The site on 3-hydroxyacyl-ACP dehydratase from a Cyclobacteriaceae bacterium poses a mixed chemical problem. Its helices, strands and loops place greasy side chains among acidic groups and exposed backbone, so a binder has to cover nonpolar surface without stranding polar atoms away from water. The binder here is a 116-residue nanobody, and each chain is numbered sequentially, not by an antibody scheme. All structures and binding outcomes below come from computation, not measurement.

Target sequence: MTAIENLIPQRAPMIMIDDLVVASADKAVTKYRVKKNNVFLTDNGYFNESGLVENIAQTAAAQAGYMAHVNGISPAVGFIAAINALEVYDLPCVNSTVETTVTVTNRVFDVVIIEGTVEQNEKLLCRCKMKIFIKPG

Starting nanobody: EVQLVESGGGLVQAGGSLRLSCAASGSIFNVFNTGWYRQAPGKQRVVVASILVSGYTSYSNSVKGRFTISRDNAKNTVYLQMNSLKPEDTAVYYCWLRTIGSKFYWGQGTQVTVSS

The predicted pose of the binder on its target:
Amino acid sequence: MTAIENLIPQRAPMIMIDDLVVASADKAVTKYRVKKNNVFLTDNGYFNESGLVENIAQTAAAQAGYMAHVNGISPAVGFIAAINALEVYDLPCVNSTVETTVTVTNRVFDVVIIEGTVEQNEKLLCRCKMKIFIKPG
Amino acid sequence: EVQLVESGGGLVQAGGSLRLSCAASGSIFNVFNTGWYRQAPGKQRVVVASILVSGYTSYSNSVKGRFTISRDNAKNTVYLQMNSLKPEDTAVYYCWLRTIGSKFYWGQGTQVTVSS
């Protein structure tokens, strides 16, 4: 029932998540196997920093889409207003799988603050904080 | 709705320079992630350069030190300055842009051909 295409507006080749495996009001976890046709692959086969940031943003969008679905309301529209404290420690290669966790740390008016991490094989690849502006649905 | 138009491509000899432009119009705000990718004949698409809303830039290893991405928010335009061009840089170059509603937009591309 909760295919990713029903939770986020992005379509191939811009889909950066495969499965939403945990979702609650304040937390979401996704998995993604890095696809060969991903537009954020470097020429030597790594999923780059922009891809990791987009993977985190799409995890936040999937969480919001799932929560809207289970609550019977229309999903809100949002955009990334700020990216803070971005640290990238390593990049995952094509065909490998990453696990991404998003935690909502604050909601103030039309702004949602999240913290995101991307991990692979218990190794932290990337973390950042995002400020997302939400327009009411 | 956003439209992207790439320009600045052409034929240039190896060692030369080109500056690509990507003009964005429509319902955009000066808060977006954007970048460039390229596709050579018979090859898969690969990222070239990107610039995040924070100003954070990244480059593929093959272009690092030779290409520079920048943007002019007043003109809603993204640039790719390409120096020290090589025949292997020959490709169609596309810009992309992420904007409100988490939508991605692509242009139709501009051809860059580098002769030896």

Each mutant is made from, and compared with, the best design so far, called the parent.

## Mutant 1: position 98

The change is arginine 98 to serine, in CDR3. Arg98 forms a salt bridge with target Glu54 and lies against target Ile80. Through this change, the binder's predicted affinity falls. The mutant cannot be placed reliably on the target, but the lost charge pair is a likely cause. The starting design remains the parent.

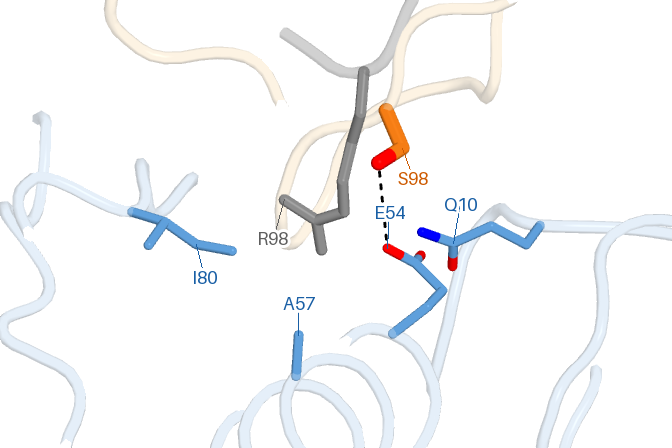
Arginine 98 (gray) to serine (orange), with target Gln10, Glu54, Ala57 and Ile80 in blue. Here and below, any dashes link polar atoms that lie close in one sampled model; only those that persist from model to model count as bonds in the text.

## Mutant 2: position 96

The change is tryptophan 96 to isoleucine, at a CDR3 position that rests on target Phe40. With isoleucine introduced, computed affinity drops sharply. No dependable pose emerges, though a small branched side chain plausibly cannot replace the broad aromatic face. Trp96 stays.

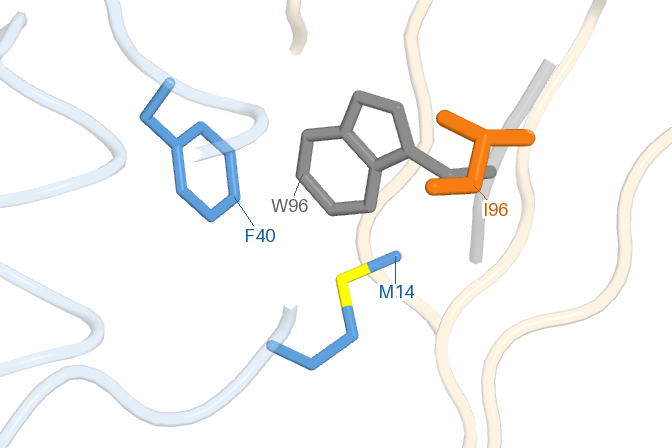
Tryptophan 96 to isoleucine, with target Met14 and Phe40.

## Mutant 3: position 98

Arginine 98 to histidine replaces the side chain that meets target Glu54 and Ile80. Introduced into this binder, it is a predicted setback for binding. Its contacts are uncertain, but histidine is shorter and mostly uncharged at neutral pH, so it probably partners the glutamate poorly. Arg98 stays.

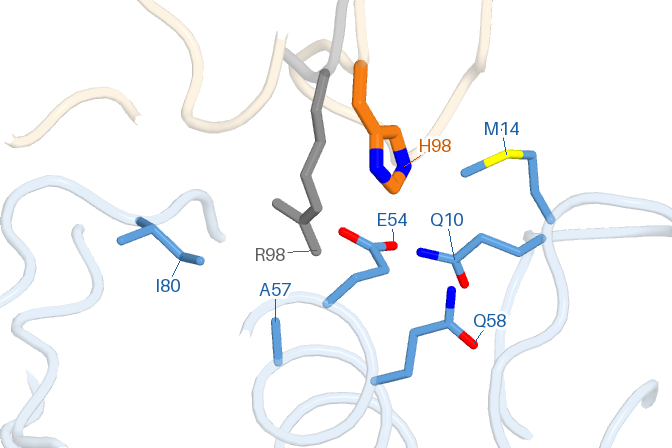
Arginine 98 to histidine, with target residues including Gln10, Glu54 and Ile80.

## Mutant 4: position 100

The change is isoleucine 100 to threonine, in CDR3, where Ile100 leans on target Phe79. With threonine in place, the modelled binder appears to outbind the parent by a wide margin.

Thr100 touches target Ile80 and forms a backbone-to-backbone hydrogen bond with it. Binder Phe32 also settles onto target Val53, Ile80 and Ile83, while binder Val31 leaves target Ala81 and binder Leu52 and Val53 leave target Ile83. Threonine is smaller but keeps the branching that suits an extended backbone, which may let the loop pair with the target strand and reseat its neighbours. This mutant becomes the parent.

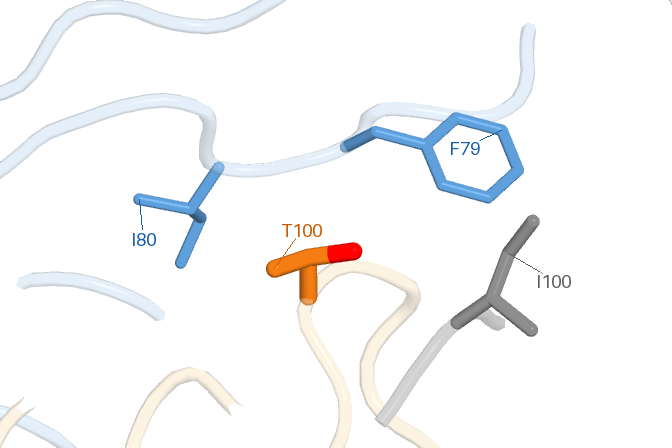
Isoleucine 100 to threonine, with target Phe79 and Ile80 and the old binder laid onto the new pose.

## Mutant 5: position 58

The change is serine 58 to asparagine, in CDR2. Ser58 touches target Glu49 and hydrogen-bonds to it. Following this change, the target is predicted to be bound less well than by the parent. Asn58 still touches Glu49 but bonds instead to target Asn48 and Ser50, and binder Val47 loses contact with Asn48. The new bonds may not repay those losses. Ser58 stays.

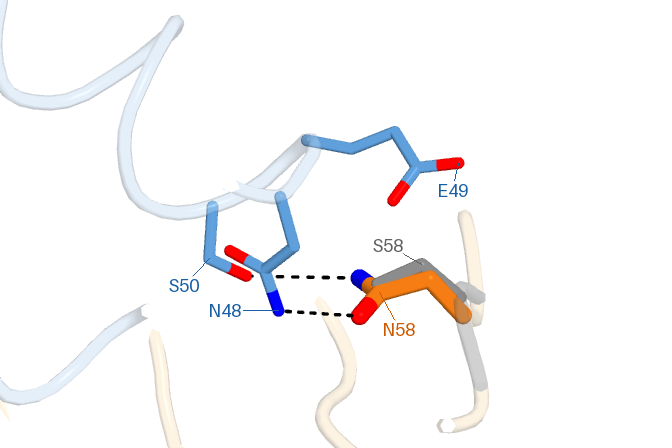
Serine 58 to asparagine, with target Asn48, Glu49 and Ser50.

## Mutant 6: position 98

Arginine 98 to valine alters the residue salt-bridged to target Glu54. If this change were made, binding would be expected to suffer badly. Val98 only grazes Glu54, probably leaving the acid without a partner. New contacts from binder Gln44 to target Lys36, and from binder Leu52 to target Ser50 and Ile83, apparently do not compensate. The parent is kept.

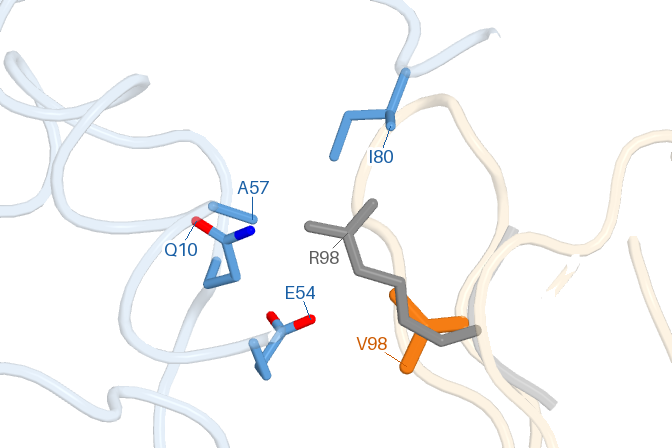
Arginine 98 to valine, with target Gln10, Glu54, Ala57 and Ile80.

## Mutant 7: position 50

The change is serine 50 to leucine, in CDR2. This binder serine hydrogen-bonds to the target's own Ser50. Through this change, predicted affinity falls steeply. There is no trustworthy pose to inspect, but leucine removes the hydroxyl and may crowd a close polar contact. The serine stays.

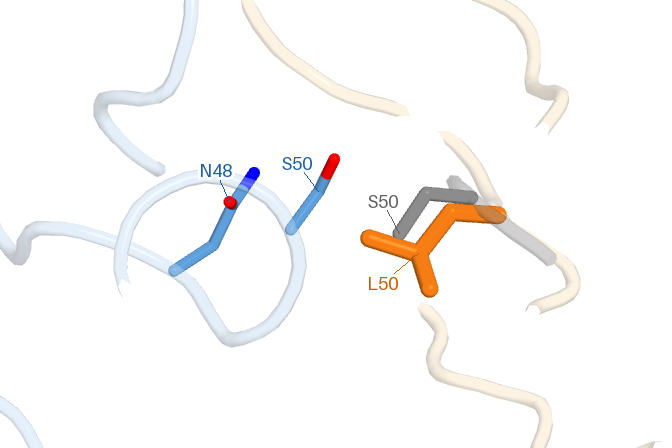
Binder serine 50 to leucine, with target Asn48 and Ser50.

## Mutant 8: position 50

Serine 50 to isoleucine replaces the same hydrogen-bond partner of target Ser50. With isoleucine introduced, computed affinity drops far below the parent's. The pose is again unresolved. Differently branched side chains fare alike, suggesting that added bulk or the missing hydroxyl matters more than shape. The parent is kept.

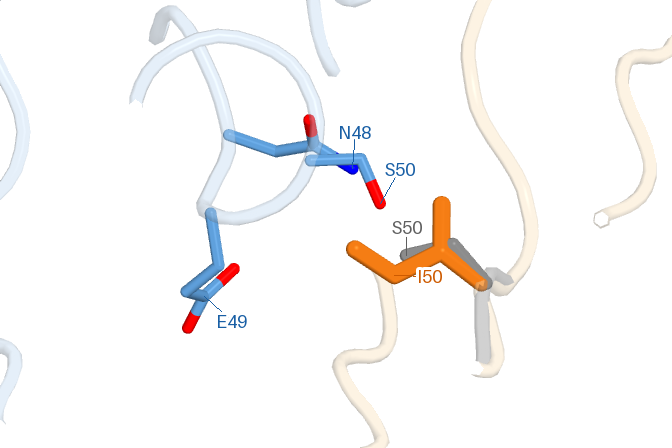
Binder serine 50 to isoleucine, laid onto the earlier design's pose, with target Asn48, Glu49 and Ser50.

## Mutant 9: position 58

Serine 58 to tyrosine replaces the small side chain bonded to target Glu49. Introduced into this binder, it is a large setback for predicted binding. The model finds no convincing arrangement, so contacts cannot explain the loss. Ser58 stays.

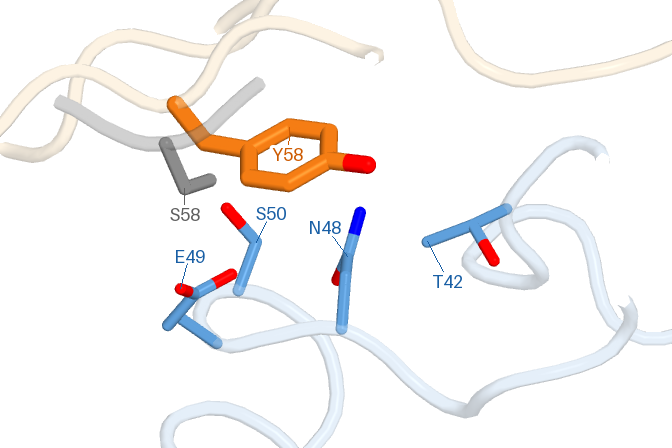
Serine 58 to tyrosine, with target Thr42, Asn48, Glu49 and Ser50.

## Mutant 10: position 58

Serine 58 to lysine puts a positive charge where the hydroxyl meets target Glu49. Following this change, the target is expected to be bound far more weakly than by the parent. Without a reliable pose the cause is unclear, but a nearby acid evidently does not guarantee a useful salt bridge. The parent is kept.

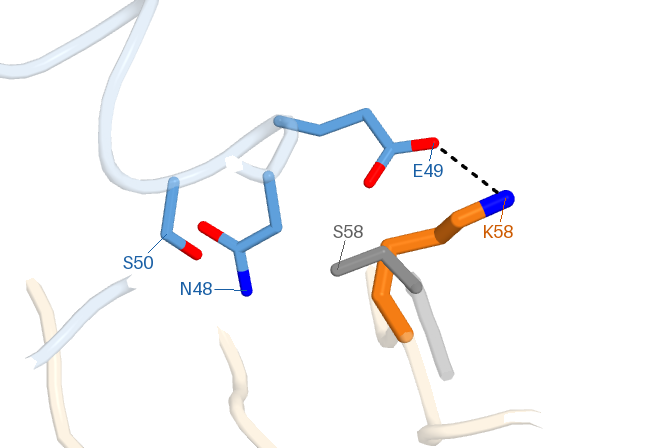
Serine 58 to lysine, with target Asn48, Glu49 and Ser50.

## Mutant 11: position 58

The change is serine 58 to phenylalanine, again at the hydrogen bond to target Glu49. If it were made, the prediction is that binding would improve.

Phe58 gives up that bond and lies against target Glu49 and Leu86. Binder Leu52 and Ser54 gain contact with target Ile83, with Ser54 also bonding to its backbone. Leu52 leaves target Val53, and binder Tyr56 leaves Glu49. The ring may help by reaching nonpolar surface at Leu86. Tyrosine differs only by a hydroxyl, so that group perhaps lacks room or a partner here. Phe58 joins Thr100 in the new parent.

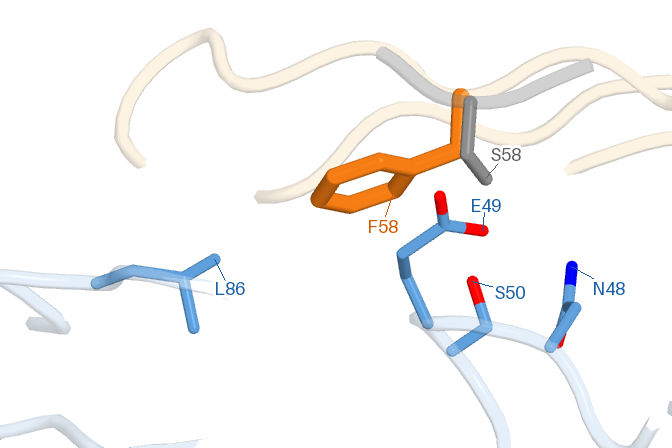
Serine 58 to phenylalanine, with target Asn48, Glu49, Ser50 and Leu86.

## Mutant 12: position 52

Leucine 52 to valine shortens a CDR2 side chain that touches target Ile83. Through this change, predicted affinity holds about steady. Val52 meets target Ser50 instead. Binder Phe32 reaches target Ala57, binder Val53 reaches target Ala82, and binder Asn33 bonds to the backbone of target Ser50, while binder Ser54 no longer rests against Ile83. These shifts may cancel out. Leu52 stays.

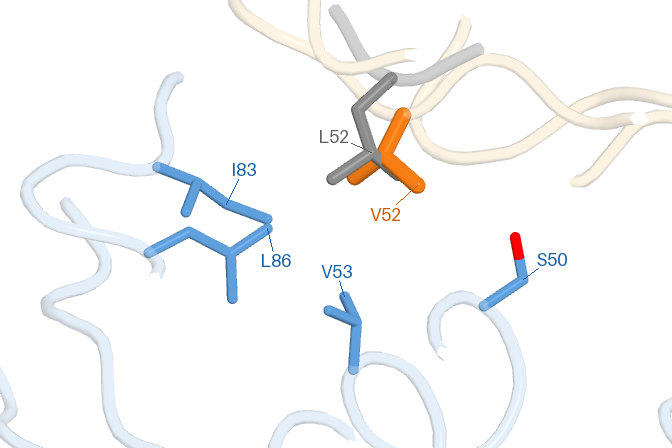
Leucine 52 to valine, with target Ser50, Val53, Ile83 and Leu86.

## Mutant 13: position 33

The change is asparagine 33 to methionine, in CDR1. Asn33 hydrogen-bonds to target Ser50. With methionine introduced, computed affinity rises. Met33 lies along target Ser50 and Glu54, binder Leu52 regains target Val53, and binder Trp106 reaches target Val39. A flexible nonpolar chain may fit this helix surface well enough to outweigh the lost bond. Met33 is carried forward in the new parent.

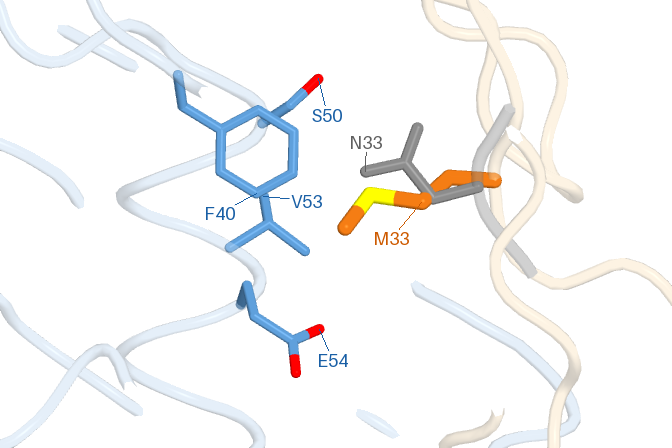
Asparagine 33 to methionine, with target Phe40, Ser50, Val53 and Glu54.

## Mutant 14: position 101

Glycine 101 to aspartate adds a side chain where CDR3 just brushes target Gly78 and Phe79. Introduced into this binder, it is roughly neutral for predicted binding. Asp101 rests on Phe79, but a carboxylate probably gains little from a nonpolar ring. Gly101 stays.

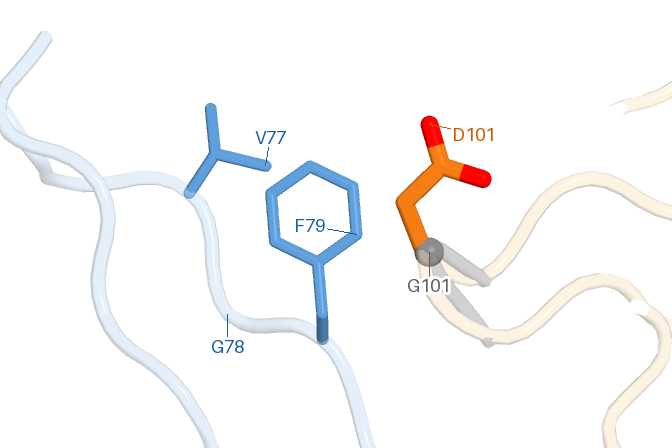
Glycine 101 to aspartate, with target Val77, Gly78 and Phe79.

## Mutant 15: position 104

The change is phenylalanine 104 to isoleucine, in CDR3. Phe104 contacts target Met14, Phe40 and Glu54. With isoleucine in place, the modelled binder appears to match the parent. Ile104 keeps only Met14, and binder Ser102 picks up target Gln10. Covering Met14 may be this position's main job, or the new contact may offset the losses. Phe104 stays.

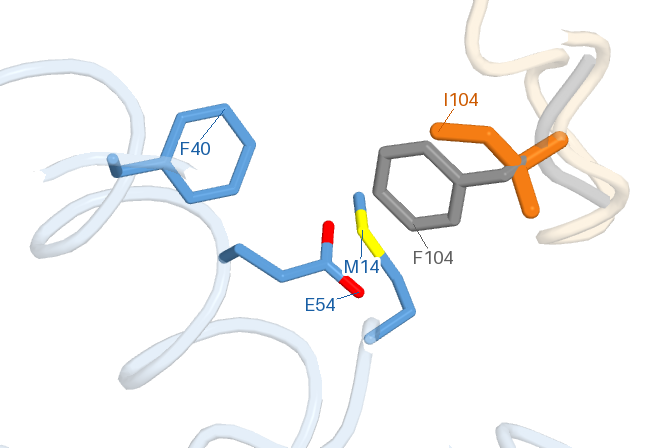
Phenylalanine 104 to isoleucine, with target Met14, Phe40 and Glu54.

## Mutant 16: position 56

The change is tyrosine 56 to isoleucine, in CDR2. Tyr56 sits against target Ile83 and Leu86 and hydrogen-bonds to the target backbone at Ala85 and Leu86. Following this change, the target is predicted to be bound about as well as by the parent. Ile56 scarcely reaches Leu86, binder Leu52 leaves target Val53, and binder Ser54 loses its bond to Ile83. The contacts do not explain why this costs so little. Tyr56 stays.

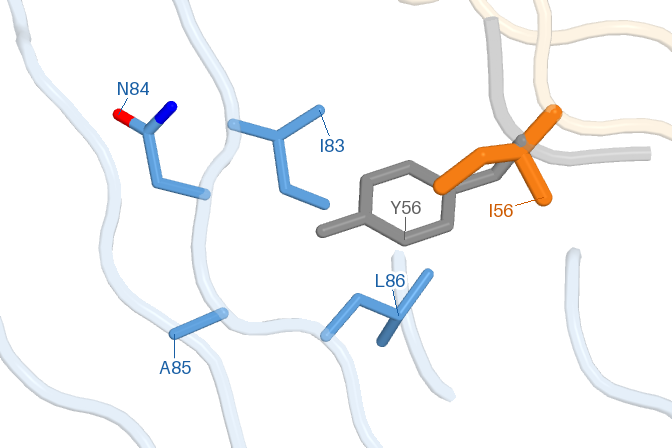
Tyrosine 56 to isoleucine, with target Ile83, Asn84, Ala85 and Leu86.

## Mutant 17: position 98

Arginine 98 to glutamine puts a neutral amide at the salt bridge with target Glu54. If this change were made, binding would be expected to weaken greatly. Gln98 does hydrogen-bond to Glu54, which suggests that a neutral partner is insufficient and the positive charge matters. The parent is kept.

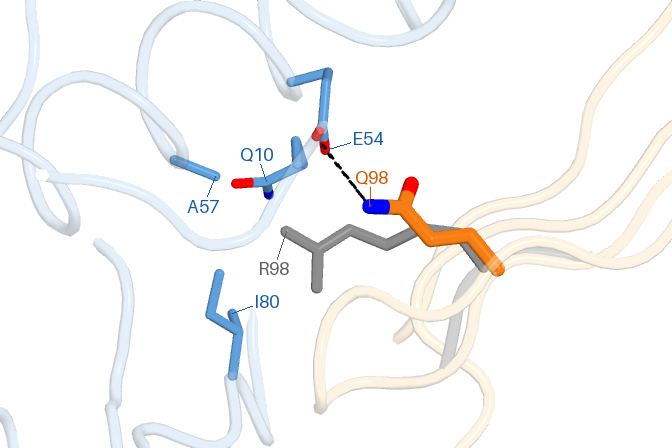
Arginine 98 to glutamine, with target Gln10, Glu54, Ala57 and Ile80.

## The resulting design

The best design overall is mutant 13, which combines isoleucine 100 to threonine, serine 58 to phenylalanine and asparagine 33 to methionine. It is predicted to bind far better than the starting nanobody, and its interface is modelled with confidence.

Final sequence: EVQLVESGGGLVQAGGSLRLSCAASGSIFNVFMTGWYRQAPGKQRVVVASILVSGYTFYSNSVKGRFTISRDNAKNTVYLQMNSLKPEDTAVYYCWLRTTGSKFYWGQGTQVTVSS

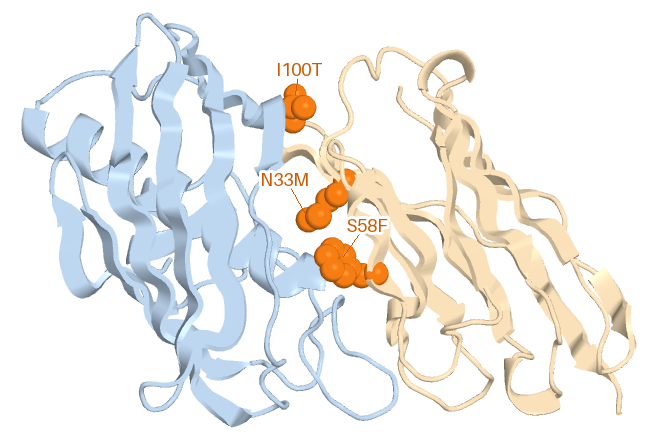
The whole final complex, with the target pale blue, the binder pale orange and the side chains that differ from the start as orange spheres.

## What this target wants

The predictions favor a few specific polar contacts surrounded by nonpolar packing. Binder Arg98 supplies a long, positive partner for target Glu54, binder Ser50 a small hydroxyl for target Ser50, and binder Trp96 a broad ring for target Phe40. Threonine at binder position 100, with its backbone paired to target Ile80, gives the largest predicted gain and comes with binder Phe32 covering the adjacent hydrophobic patch. Flexible methionine at 33 and a plain phenyl ring at 58 are each favored over a hydrogen-bonding residue. Framework Tyr37, Val46, Val47 and Ser62 also hold the target loop from Val39 to Asp43, although no mutant tests their importance.

Binder positions 52, 56, 101 and 104 each tolerate the one replacement tried. The predictions argue against removing the charge at 98, trading the ring at 96 for isoleucine, placing bulky aliphatic residues at 50, or using asparagine, lysine or tyrosine at 58.